Designing a minibinder against a LURP-one-related family protein

The target is a LURP-one-related family protein, possibly a single domain of it.

Target sequence: MASTLYFKDNFFNSGKTDILSENQEVLGEVDLRSSFGSGLDIYNANGDLMYTGTFPMLSGKWNITNANDEEVGRVRSRLAFFAKKFEYEAYDRGIYEIKSEIFSTQYEMFDEEGTLAASFQRVSGWFSADAYCLENHSTILDSYELVAVVMGMHEIQKRQRSSSNG

Starting binder sequence: NNPFSRFSPEELEILLRKAARVERFRERLREAEAAGGESSEQEVARARRFLQNQRERLRRYIRRSLERHGLPSDDETISEAAAMALELV

Computed backbone of the complex, before any changes:
């Protein structure tokens, strides 16, 4: 069964943002400045730490660890012609390909069989405003884990823009 | 009297991250209490709930790490170690 999470339009530029239900109930939060050093933390509504995303030293890959400080996967960018492409390596849970149009903030994630596992897209008219919507179609990947993946793609892109523009 | 003297660099990094989360929510709680008002009551409750959760996680990590190293891991020792970790962040 799909899990659908909503985020306000300022999701990428906020130091803290709520993870919301379709009815604006708080299901958790992303804290972009709660980790020691560079990274972010993802909490459920009860304040349980669910995942942490960080860049390890000397790495261009975004590592995701669970609440027990165990690595569960990593995000990397991939070179692609006319598109943006990322890979989520969830270790023994498989490798997921993430695609978008080159100037889009909307993404689709596919499992190794090519089946849609998740999507992240901008929606309009949600409580009279724009928002982002994360749909989880996977029975293997956790919805909070996918939030860390989406934020990781954004953080990789920020690094690439900073390095390229100097 | 350094309870962390046997901790690896990796263990120390994890410890400091957990301590930093506790301190972050202590600060959020203080800010919410100072702001006042009805919306601050909801934020106070949320910050208090999150703070308690992070304190428990810090304590569990310290207990398991002390046990891993064969060191005393009674509640008083854990509380003293947690207080020391919070002074470092």
């Amino acid at each position: 069964m799909a899990s659908t999470l909503y985020f306000k339009d300022n999701f990428f530029n906020s130091g803290k943002t709520d993870i919301l239900s379709e009815n604006q109930e708080v299901l958790g939060e992303v804290d972009l400045r709660s980790s020691f050093g560079s990274g972010l933390d993802i909490y459920n509504a009860n304040g349980d730490l669910m995942y942490t995303g960080t860049f390890p030293m000397l790495s261009g890959k975004w590592n995701i660890t669970n609440a027990n400080d165990e690595e569960v996967g990593r995000v990397r960018s991939r070179l692609a012609f006319f598109a943006k492409k990322f890979e989520y390596e969830a270790y023994d849970r498989g490798i997921y390909e993430i695609k978008s149009e080159i100037f889009s903030t909307q993404y689709e994630m596919f499992d190794e069989e090519g089946t849609l596992a998740a999507s992240f897209q901008r929606v309009s008219g949600w409580f009279s405003a724009d928002a982002y919507c994360l749909e989880n179609h996977s029975t293997i990947l956790d919805s909070y884990e996918l939030v860390a993946v989406v934020m990781g793609m954004h953080e990789i892109q920020k690094r690439q823009r900073s390095s390229s523009n100097g | 009297n350094n309870p962390f003297s046997r901790f690896s660099p990796e263990e120390l990094e994890i410890l400091l991250r957990k301590a930093a989360r506790v301190e972050r929510f202590r600060e959020r709680l203080r800010e919410a209490e100072a702001a006042g008002g009805e919306s601050s009551e909801q934020e106070v409750a949320r910050a208090r709930r999150f703070l308690q959760n992070q304190r428990e996680r810090l304590r569990r990590y310290i207990r398991r790490s002390l046990e891993r190293h064969g060191l005393p891991s009674d509640d008083e020792t854990i509380s003293e170690a947690a207080a020391m970790a919070l002074e470092l962040v």

Every structure and binding effect described here is a computer prediction, and none has been measured.

Judge the Leu16→Tyr + Arg24→Lys + Phe25→Leu variant: does predicted binding drop relative to the template, the best design so far? All three positions lie in the binder's first helix. Leu16 has no lasting target contact, Arg24 forms a salt bridge with target Asp31 and rests against Arg33 and Ser34, and Phe25 lies against target Tyr43.

Result: Yes, it drops sharply, and no reliable bound arrangement emerges. Shortening the side chains at 24 and 25 may weaken their contacts, but the blame cannot be divided among simultaneous edits. The starting design remains the template.

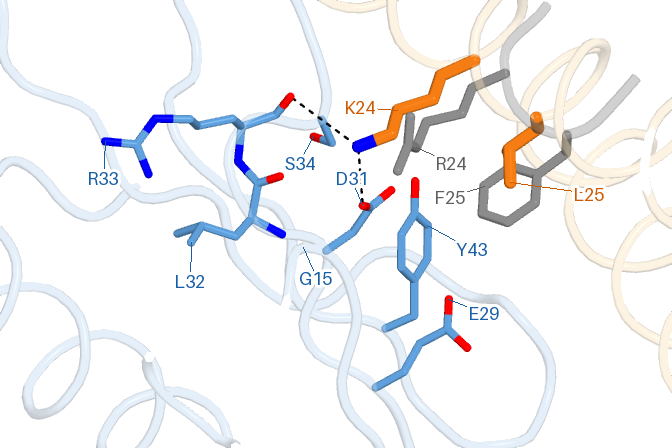
Arg24→Lys and Phe25→Leu near target Asp31, Arg33, Ser34 and Tyr43, with old side chains gray, new ones orange and target residues blue. The close-ups each come from a single predicted structure, whose polar contacts are dashed; some don't hold up in repeat predictions, and the text doesn't count them.

Should Ile14→Lys go into the next round of design? Ile14, in the binder's first helix, leans against Asp69 in a target loop.

Result: Yes; it is predicted to boost binding, and the variant becomes the template. Lys14 also leans against Asp69. No salt bridge appears, so the contacts alone do not explain the gain, though a positive side chain plausibly suits an acidic neighbor better than a hydrophobic one does.

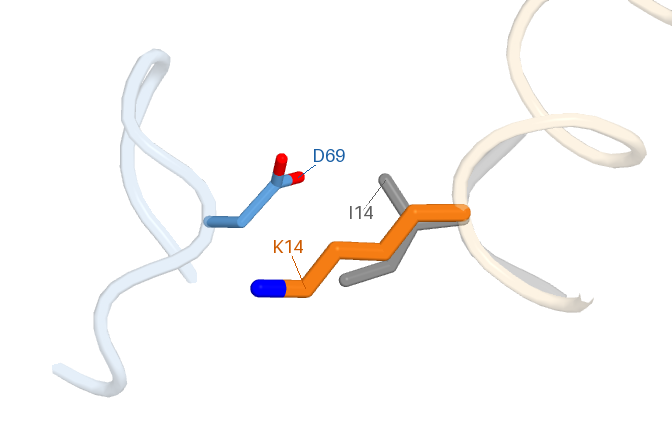
Ile14→Lys beside target Asp69.

Should I expect Arg24→Tyr to boost binding? In the current template, the first-helix Arg24 forms a salt bridge with Asp31 on a target strand.

Result: Yes, a boost is predicted, and Tyr24 joins Lys14 in the template. The tyrosine hydrogen-bonds to target Asp31 and lies against Asp31, Arg33 and Ser34. Elsewhere, binder Asn53 gains a hydrogen bond to the backbone of target Gly47. The ring probably repays the lost charge pair by covering more surface while its hydroxyl still offers a polar partner.

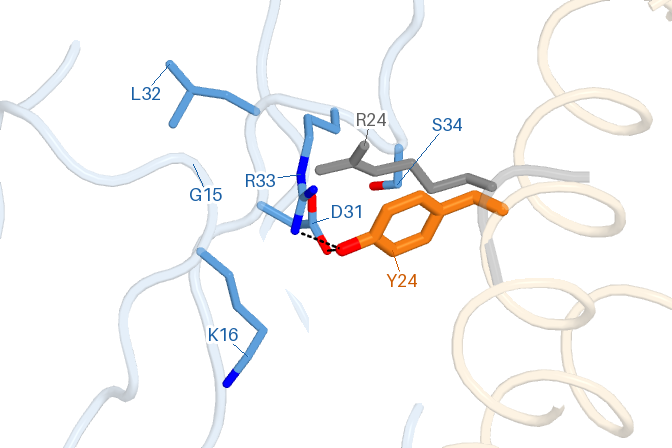
Arg24→Tyr with target Asp31, Arg33 and Ser34.

Judge the Lys14→Gly + Arg28→Glu + Arg57→Glu variant: does modelled binding drop? Lys14 touches target Asp69. Arg28, in the first helix, forms salt bridges with target Glu29 and Asp31 while lying against the like-charged Lys16. Arg57, in the second helix, touches target Leu49 and hydrogen-bonds to the Ala67 backbone.

Result: Yes, it drops steeply, with no dependable complex, so the template stands. Glu28 would face acidic residues and probably be repelled, and glycine tends to destabilize helices. Neither explanation is tested separately here.

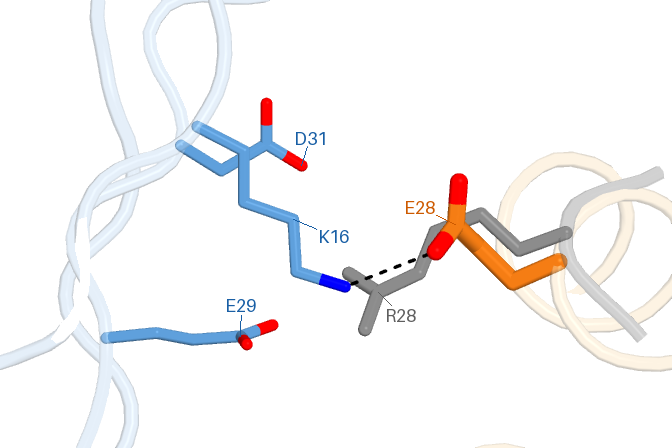
Arg28→Glu near target Lys16, Glu29 and Asp31.

Should Asn53→Leu be carried forward? Asn53, in the binder's second helix, hydrogen-bonds to the backbone of Asn46 and Gly47 in a target loop.

Result: No; it is predicted to undermine binding severely, and the binder finds no convincing placement. Leucine's branched, nonpolar side chain may be too bulky this close to the loop's backbone, and it offers no hydrogen bonds in compensation.

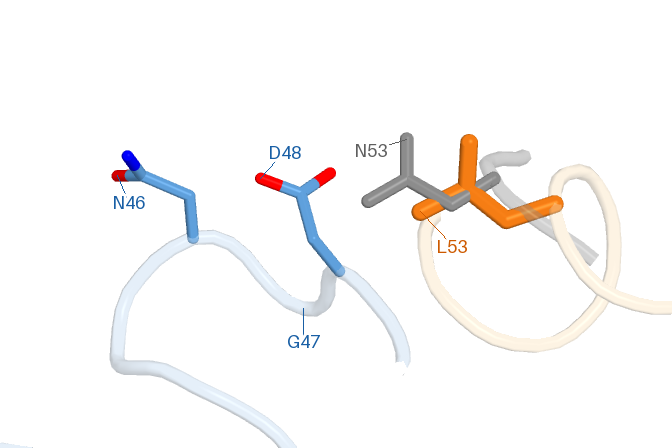
Asn53→Leu beside target Asn46, Gly47 and Asp48.

Should I expect Phe25→Met to boost binding? The first-helix Phe25 rests against Tyr43 on a target strand.

Result: No, expect a large decline; the modelled complex becomes unreliable, and Phe25 stays. Methionine is hydrophobic too, but flexible and without a ring, which suggests that Tyr43 needs a flat, rigid partner. The earlier variant containing Leu25 fits that reading.

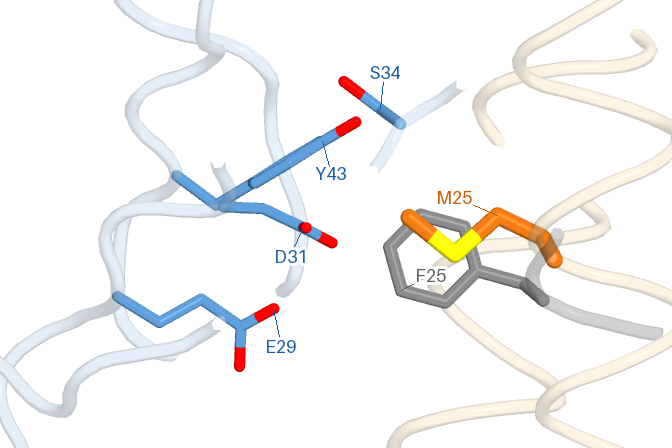
Phe25→Met near target Tyr43, Glu29 and Asp31.

Judge the Arg21→Leu variant: does predicted binding drop? From the first helix, Arg21 forms a salt bridge with target Asp41, hydrogen-bonds to Thr52, and lies against Asp41 and Leu49.

Result: Yes, it falls a long way, leaving no trustworthy bound structure. Leucine might still touch target Leu49, but it can supply neither the charge pair nor the hydrogen bond, and those likely anchor this part of the helix. Arg21 stays.

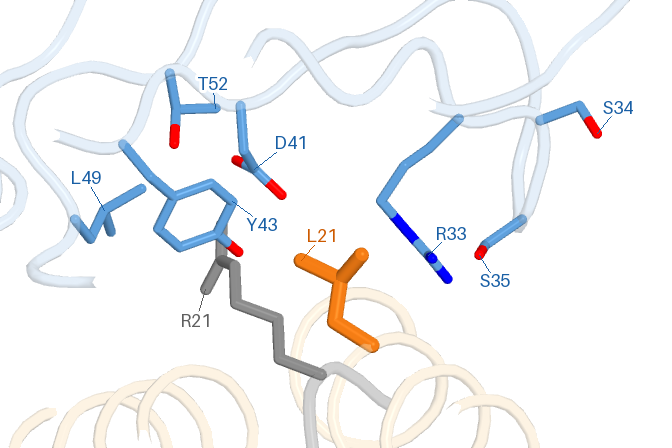
Arg21→Leu near target Asp41, Tyr43, Leu49 and Thr52.

Should Lys18→Tyr go into the next round? Lys18, in the binder's first helix, forms a salt bridge with target Asp69.

Result: It is optional; predicted binding is about the same, and the template keeps Lys18. Tyr18 hydrogen-bonds to Asp69 instead. Binder Arg46 gains a hydrogen bond to the target Gly28 backbone, binder Asn53 gains one to target Asp48, and binder Phe50 touches target Ala45, while binder Arg17 loses its packing against target Phe36. The salt bridge at 18 appears dispensable.

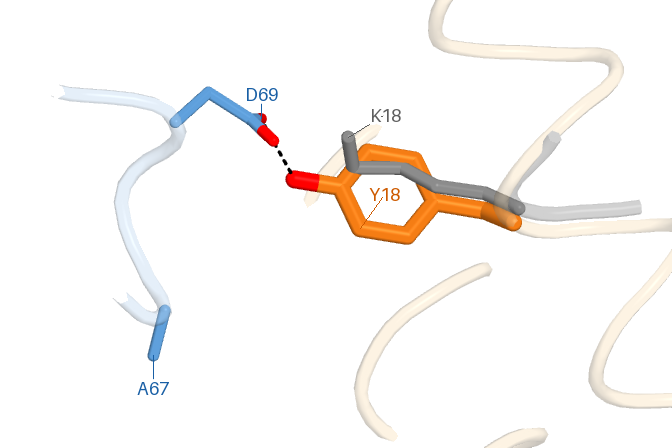
Lys18→Tyr with target Ala67 and Asp69.

Should I expect Arg28→Lys to boost binding? Binder Arg28 lies against target Lys16 and bridges the acidic Glu29 and Asp31.

Result: No, a steep decline is predicted, with no credible docked structure. Since lysine keeps the positive charge, charge alone seems insufficient. Arginine's longer reach and broad guanidinium group are probably what let it engage both carboxylates, so it remains in the template.

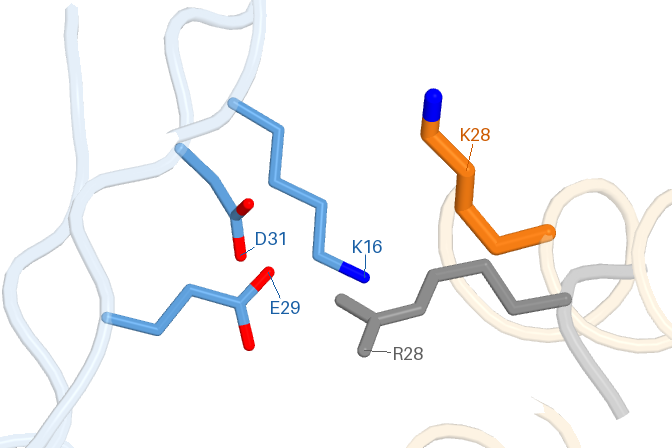
Arg28→Lys near target Lys16, Glu29 and Asp31.

Judge the Asn53→Gln variant: does computed binding drop? The amide of binder Asn53 hydrogen-bonds to the backbone of target Asn46 and Gly47.

Result: Yes, it drops heavily, and the binder's position becomes uncertain. Glutamine carries the same amide on a chain one carbon longer. Taken with the leucine result, this suggests that room beside the loop is tight for polar and nonpolar side chains alike. The template is unchanged.

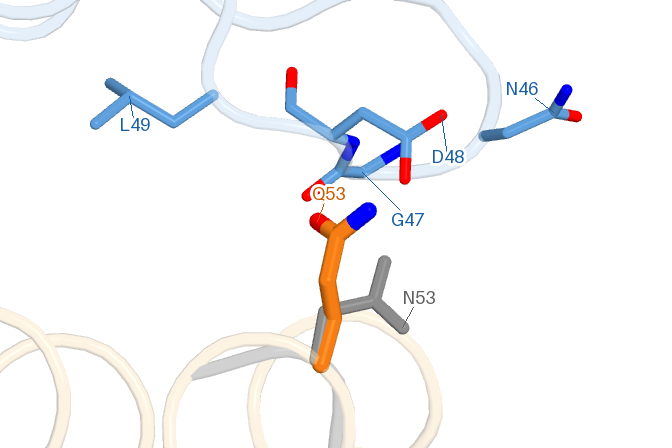
Asn53→Gln, laid onto the earlier design's pose, beside target Asn46, Gly47, Asp48 and Leu49.

Should Lys18→Ser + Phe25→Met + Arg28→Lys be carried forward? In the first helix, Lys18 pairs with target Asp69, Phe25 meets target Tyr43, and Arg28 bridges target Glu29 and Asp31 beside Lys16.

Result: No; the combination is predicted to undermine binding badly and yields no reliable complex. Met25 and Lys28 each did comparable harm alone, so either could account for this. Ser18 does not rescue them, and its own effect is unknown.

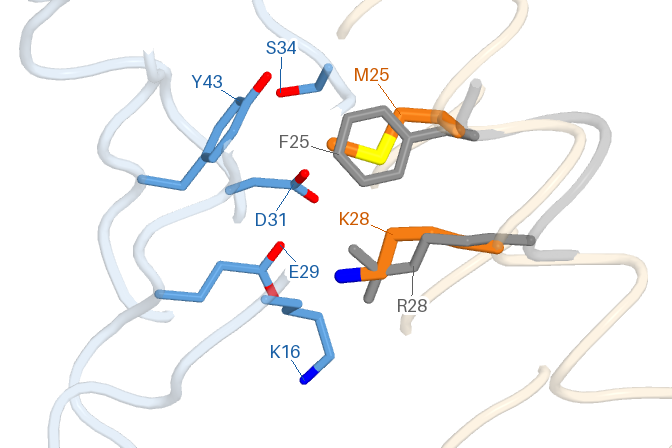
Arg28→Lys and Phe25→Met, laid onto the earlier design's pose, near target Lys16, Glu29, Asp31 and Tyr43.

Should I expect Arg21→Met to boost binding? Binder Arg21 runs alongside target Leu49 and Asp41, making a salt bridge with Asp41 and a hydrogen bond with Thr52.

Result: No, expect a large decline, as the prediction gives no well-defined complex. Methionine mimics arginine's long stalk but lacks its charged tip. With leucine faring similarly, the polar end looks like the indispensable part, and the template keeps it.

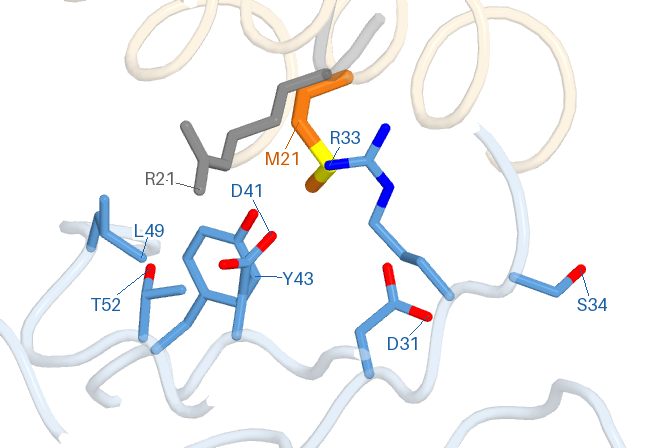
Arg21→Met near target Asp41, Tyr43, Leu49 and Thr52.

Judge the Arg28→His variant: does predicted binding drop? The first-helix Arg28 forms salt bridges with target Glu29 and Asp31, close to the positive Lys16.

Result: Yes, it drops sharply, without a dependable binding arrangement. Histidine is shorter and mostly neutral at physiological pH. Any relief from repulsion by target Lys16 is probably outweighed by losing the salt bridges, so Arg28 stays.

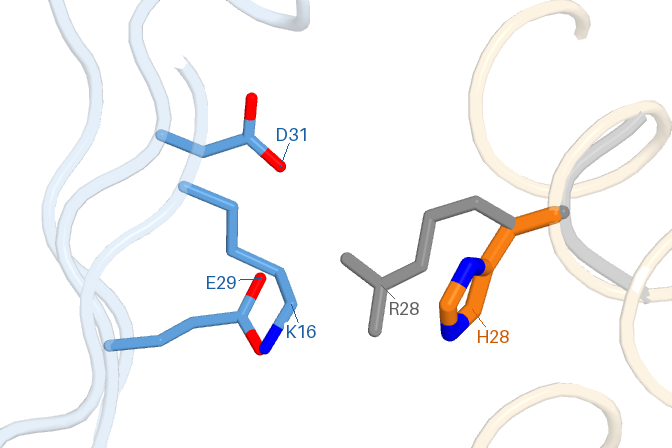
Arg28→His, laid onto the earlier design's pose, near target Lys16, Glu29 and Asp31.

Should Ala20→Arg go into the next round? Ala20, in the binder's first helix, sits against Phe36 in a target loop.

Result: No; it is predicted to weaken binding, though the complex still forms. Arg20 keeps touching Phe36, but binder Asn53 loses its hydrogen bond to the target Gly47 backbone. A long, charged side chain may fit this hydrophobic spot less well and nudge the binder, although the contacts do not establish that.

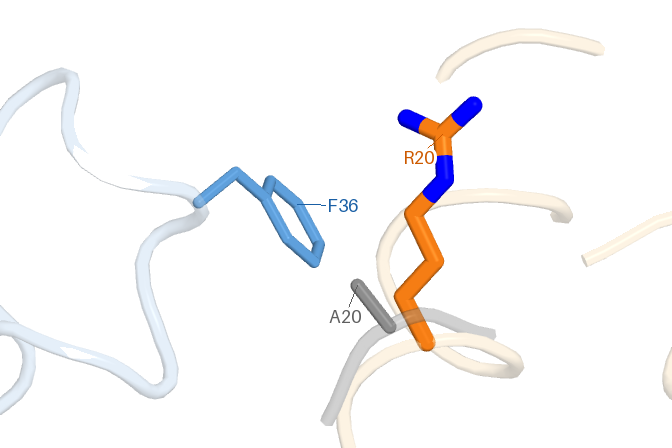
Ala20→Arg beside target Phe36.

Should I expect Gln54→Arg to boost binding? In the template, the second-helix Gln54 only grazes target Tyr43 and Gly47.

Result: No, a large decline is predicted, and the binder has no convincing placement. Such light contacts do not explain the size of the loss. Arginine may crowd the space or bring a charge with no good partner. Gln54 stays.

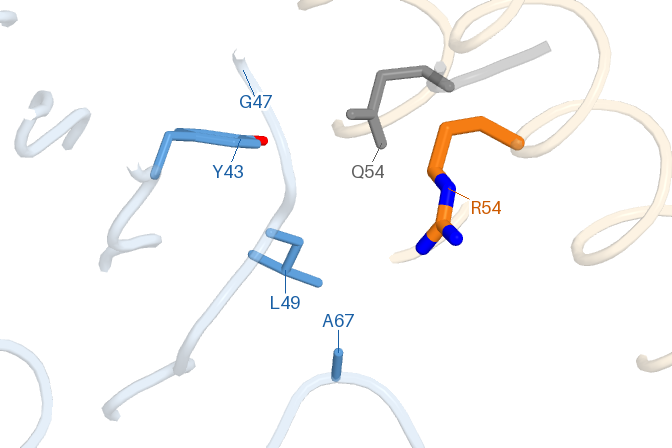
Gln54→Arg near target Tyr43, Gly47, Leu49 and Ala67.

Judge the Lys18→Ala + Asn53→Ala + Arg57→His variant: does modelled binding drop? Lys18 forms a salt bridge with target Asp69. In the second helix, Asn53 hydrogen-bonds to the target backbone at Asn46 and Gly47, and Arg57 touches target Leu49 and hydrogen-bonds to the Ala67 backbone.

Result: No, it climbs greatly, and all three edits enter the template. Ala18 has no lasting target contact, Ala53 nestles against target Gly47, and His57 stays against target Leu49. Binder Gln54 now rests against target Tyr43, and binder Arg46 is no longer close to the like-charged target Lys16.

Smaller side chains may let the second helix settle more snugly, which would fit the poor showing of leucine and glutamine at 53. Asn53's hydrogen bonds are evidently not essential in this combination, but no single edit can be given the credit.

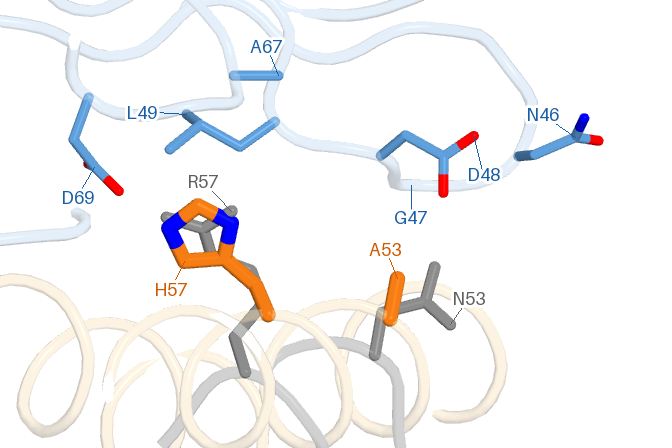
Asn53→Ala and Arg57→His with target Asn46, Gly47, Leu49 and Ala67.

Should Arg17→His + Arg28→Tyr + Tyr61→Asp be carried forward? The first-helix Arg17 hydrogen-bonds to target Ser35 and the Phe36 backbone, and lies against Phe36. Arg28 bridges target Glu29 and Asp31 beside Lys16, and the second-helix Tyr61 touches target Asp69.

Result: No; predicted binding suffers greatly, and no reliable complex remains. Losing Arg28 is a likely cause, given the other edits there. His17 may also fall short of the loop, and Asp61 may repel target Asp69, but these effects are not separated.

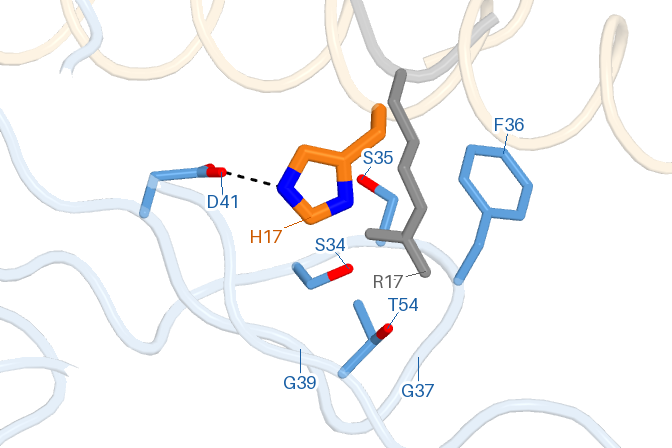
Arg17→His near target Ser34, Ser35, Phe36 and Gly37.

The best design overall carries Ile14→Lys + Lys18→Ala + Arg24→Tyr + Asn53→Ala + Arg57→His. It is predicted to bind far better than the starting design, through a confidently modelled interface.

Final binder sequence: NNPFSRFSPEELEKLLRAAARVEYFRERLREAEAAGGESSEQEVARARRFLQAQREHLRRYIRRSLERHGLPSDDETISEAAAMALELV

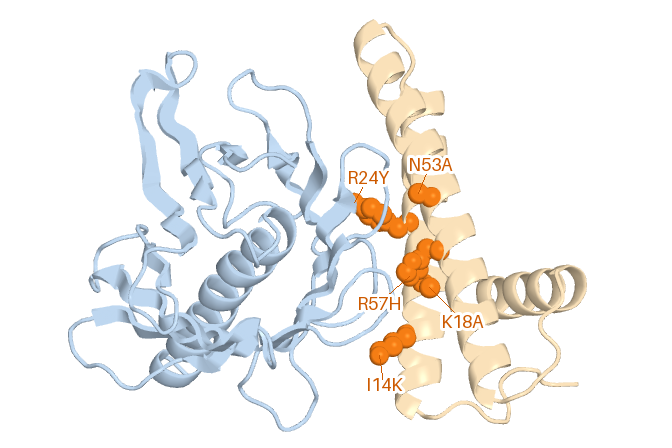
The whole final complex, with the target pale blue, the binder pale orange and the side chains that differ from the start as orange spheres.

Against this target, the predictions favor a first helix anchored by arginines and aromatic rings. Binder Arg21 serves target Asp41 and Thr52, Arg28 spans target Glu29 and Asp31, and Phe25 meets target Tyr43. Tyrosine is preferred over arginine at binder position 24, beside target Asp31, Arg33 and Ser34. Lysine is preferred over isoleucine at 14, beside target Asp69, while position 18 needs no salt bridge.

On the second helix, the predictions favor compact residues facing target Gly47 and Leu49: Ala53 and His57, supported only together with Ala18, alongside the original Gln54. Binder Arg46, Arg49, Phe50 and Arg64 also contact the target but were never varied, and Arg17 and Tyr61 were changed only in combination, so their individual importance is unknown.

The predictions argue against nonpolar replacements for binder Arg21, any tested substitute for Arg28 (even lysine), losing the ring at 25, leucine or glutamine at 53, and arginine at 20 or 54.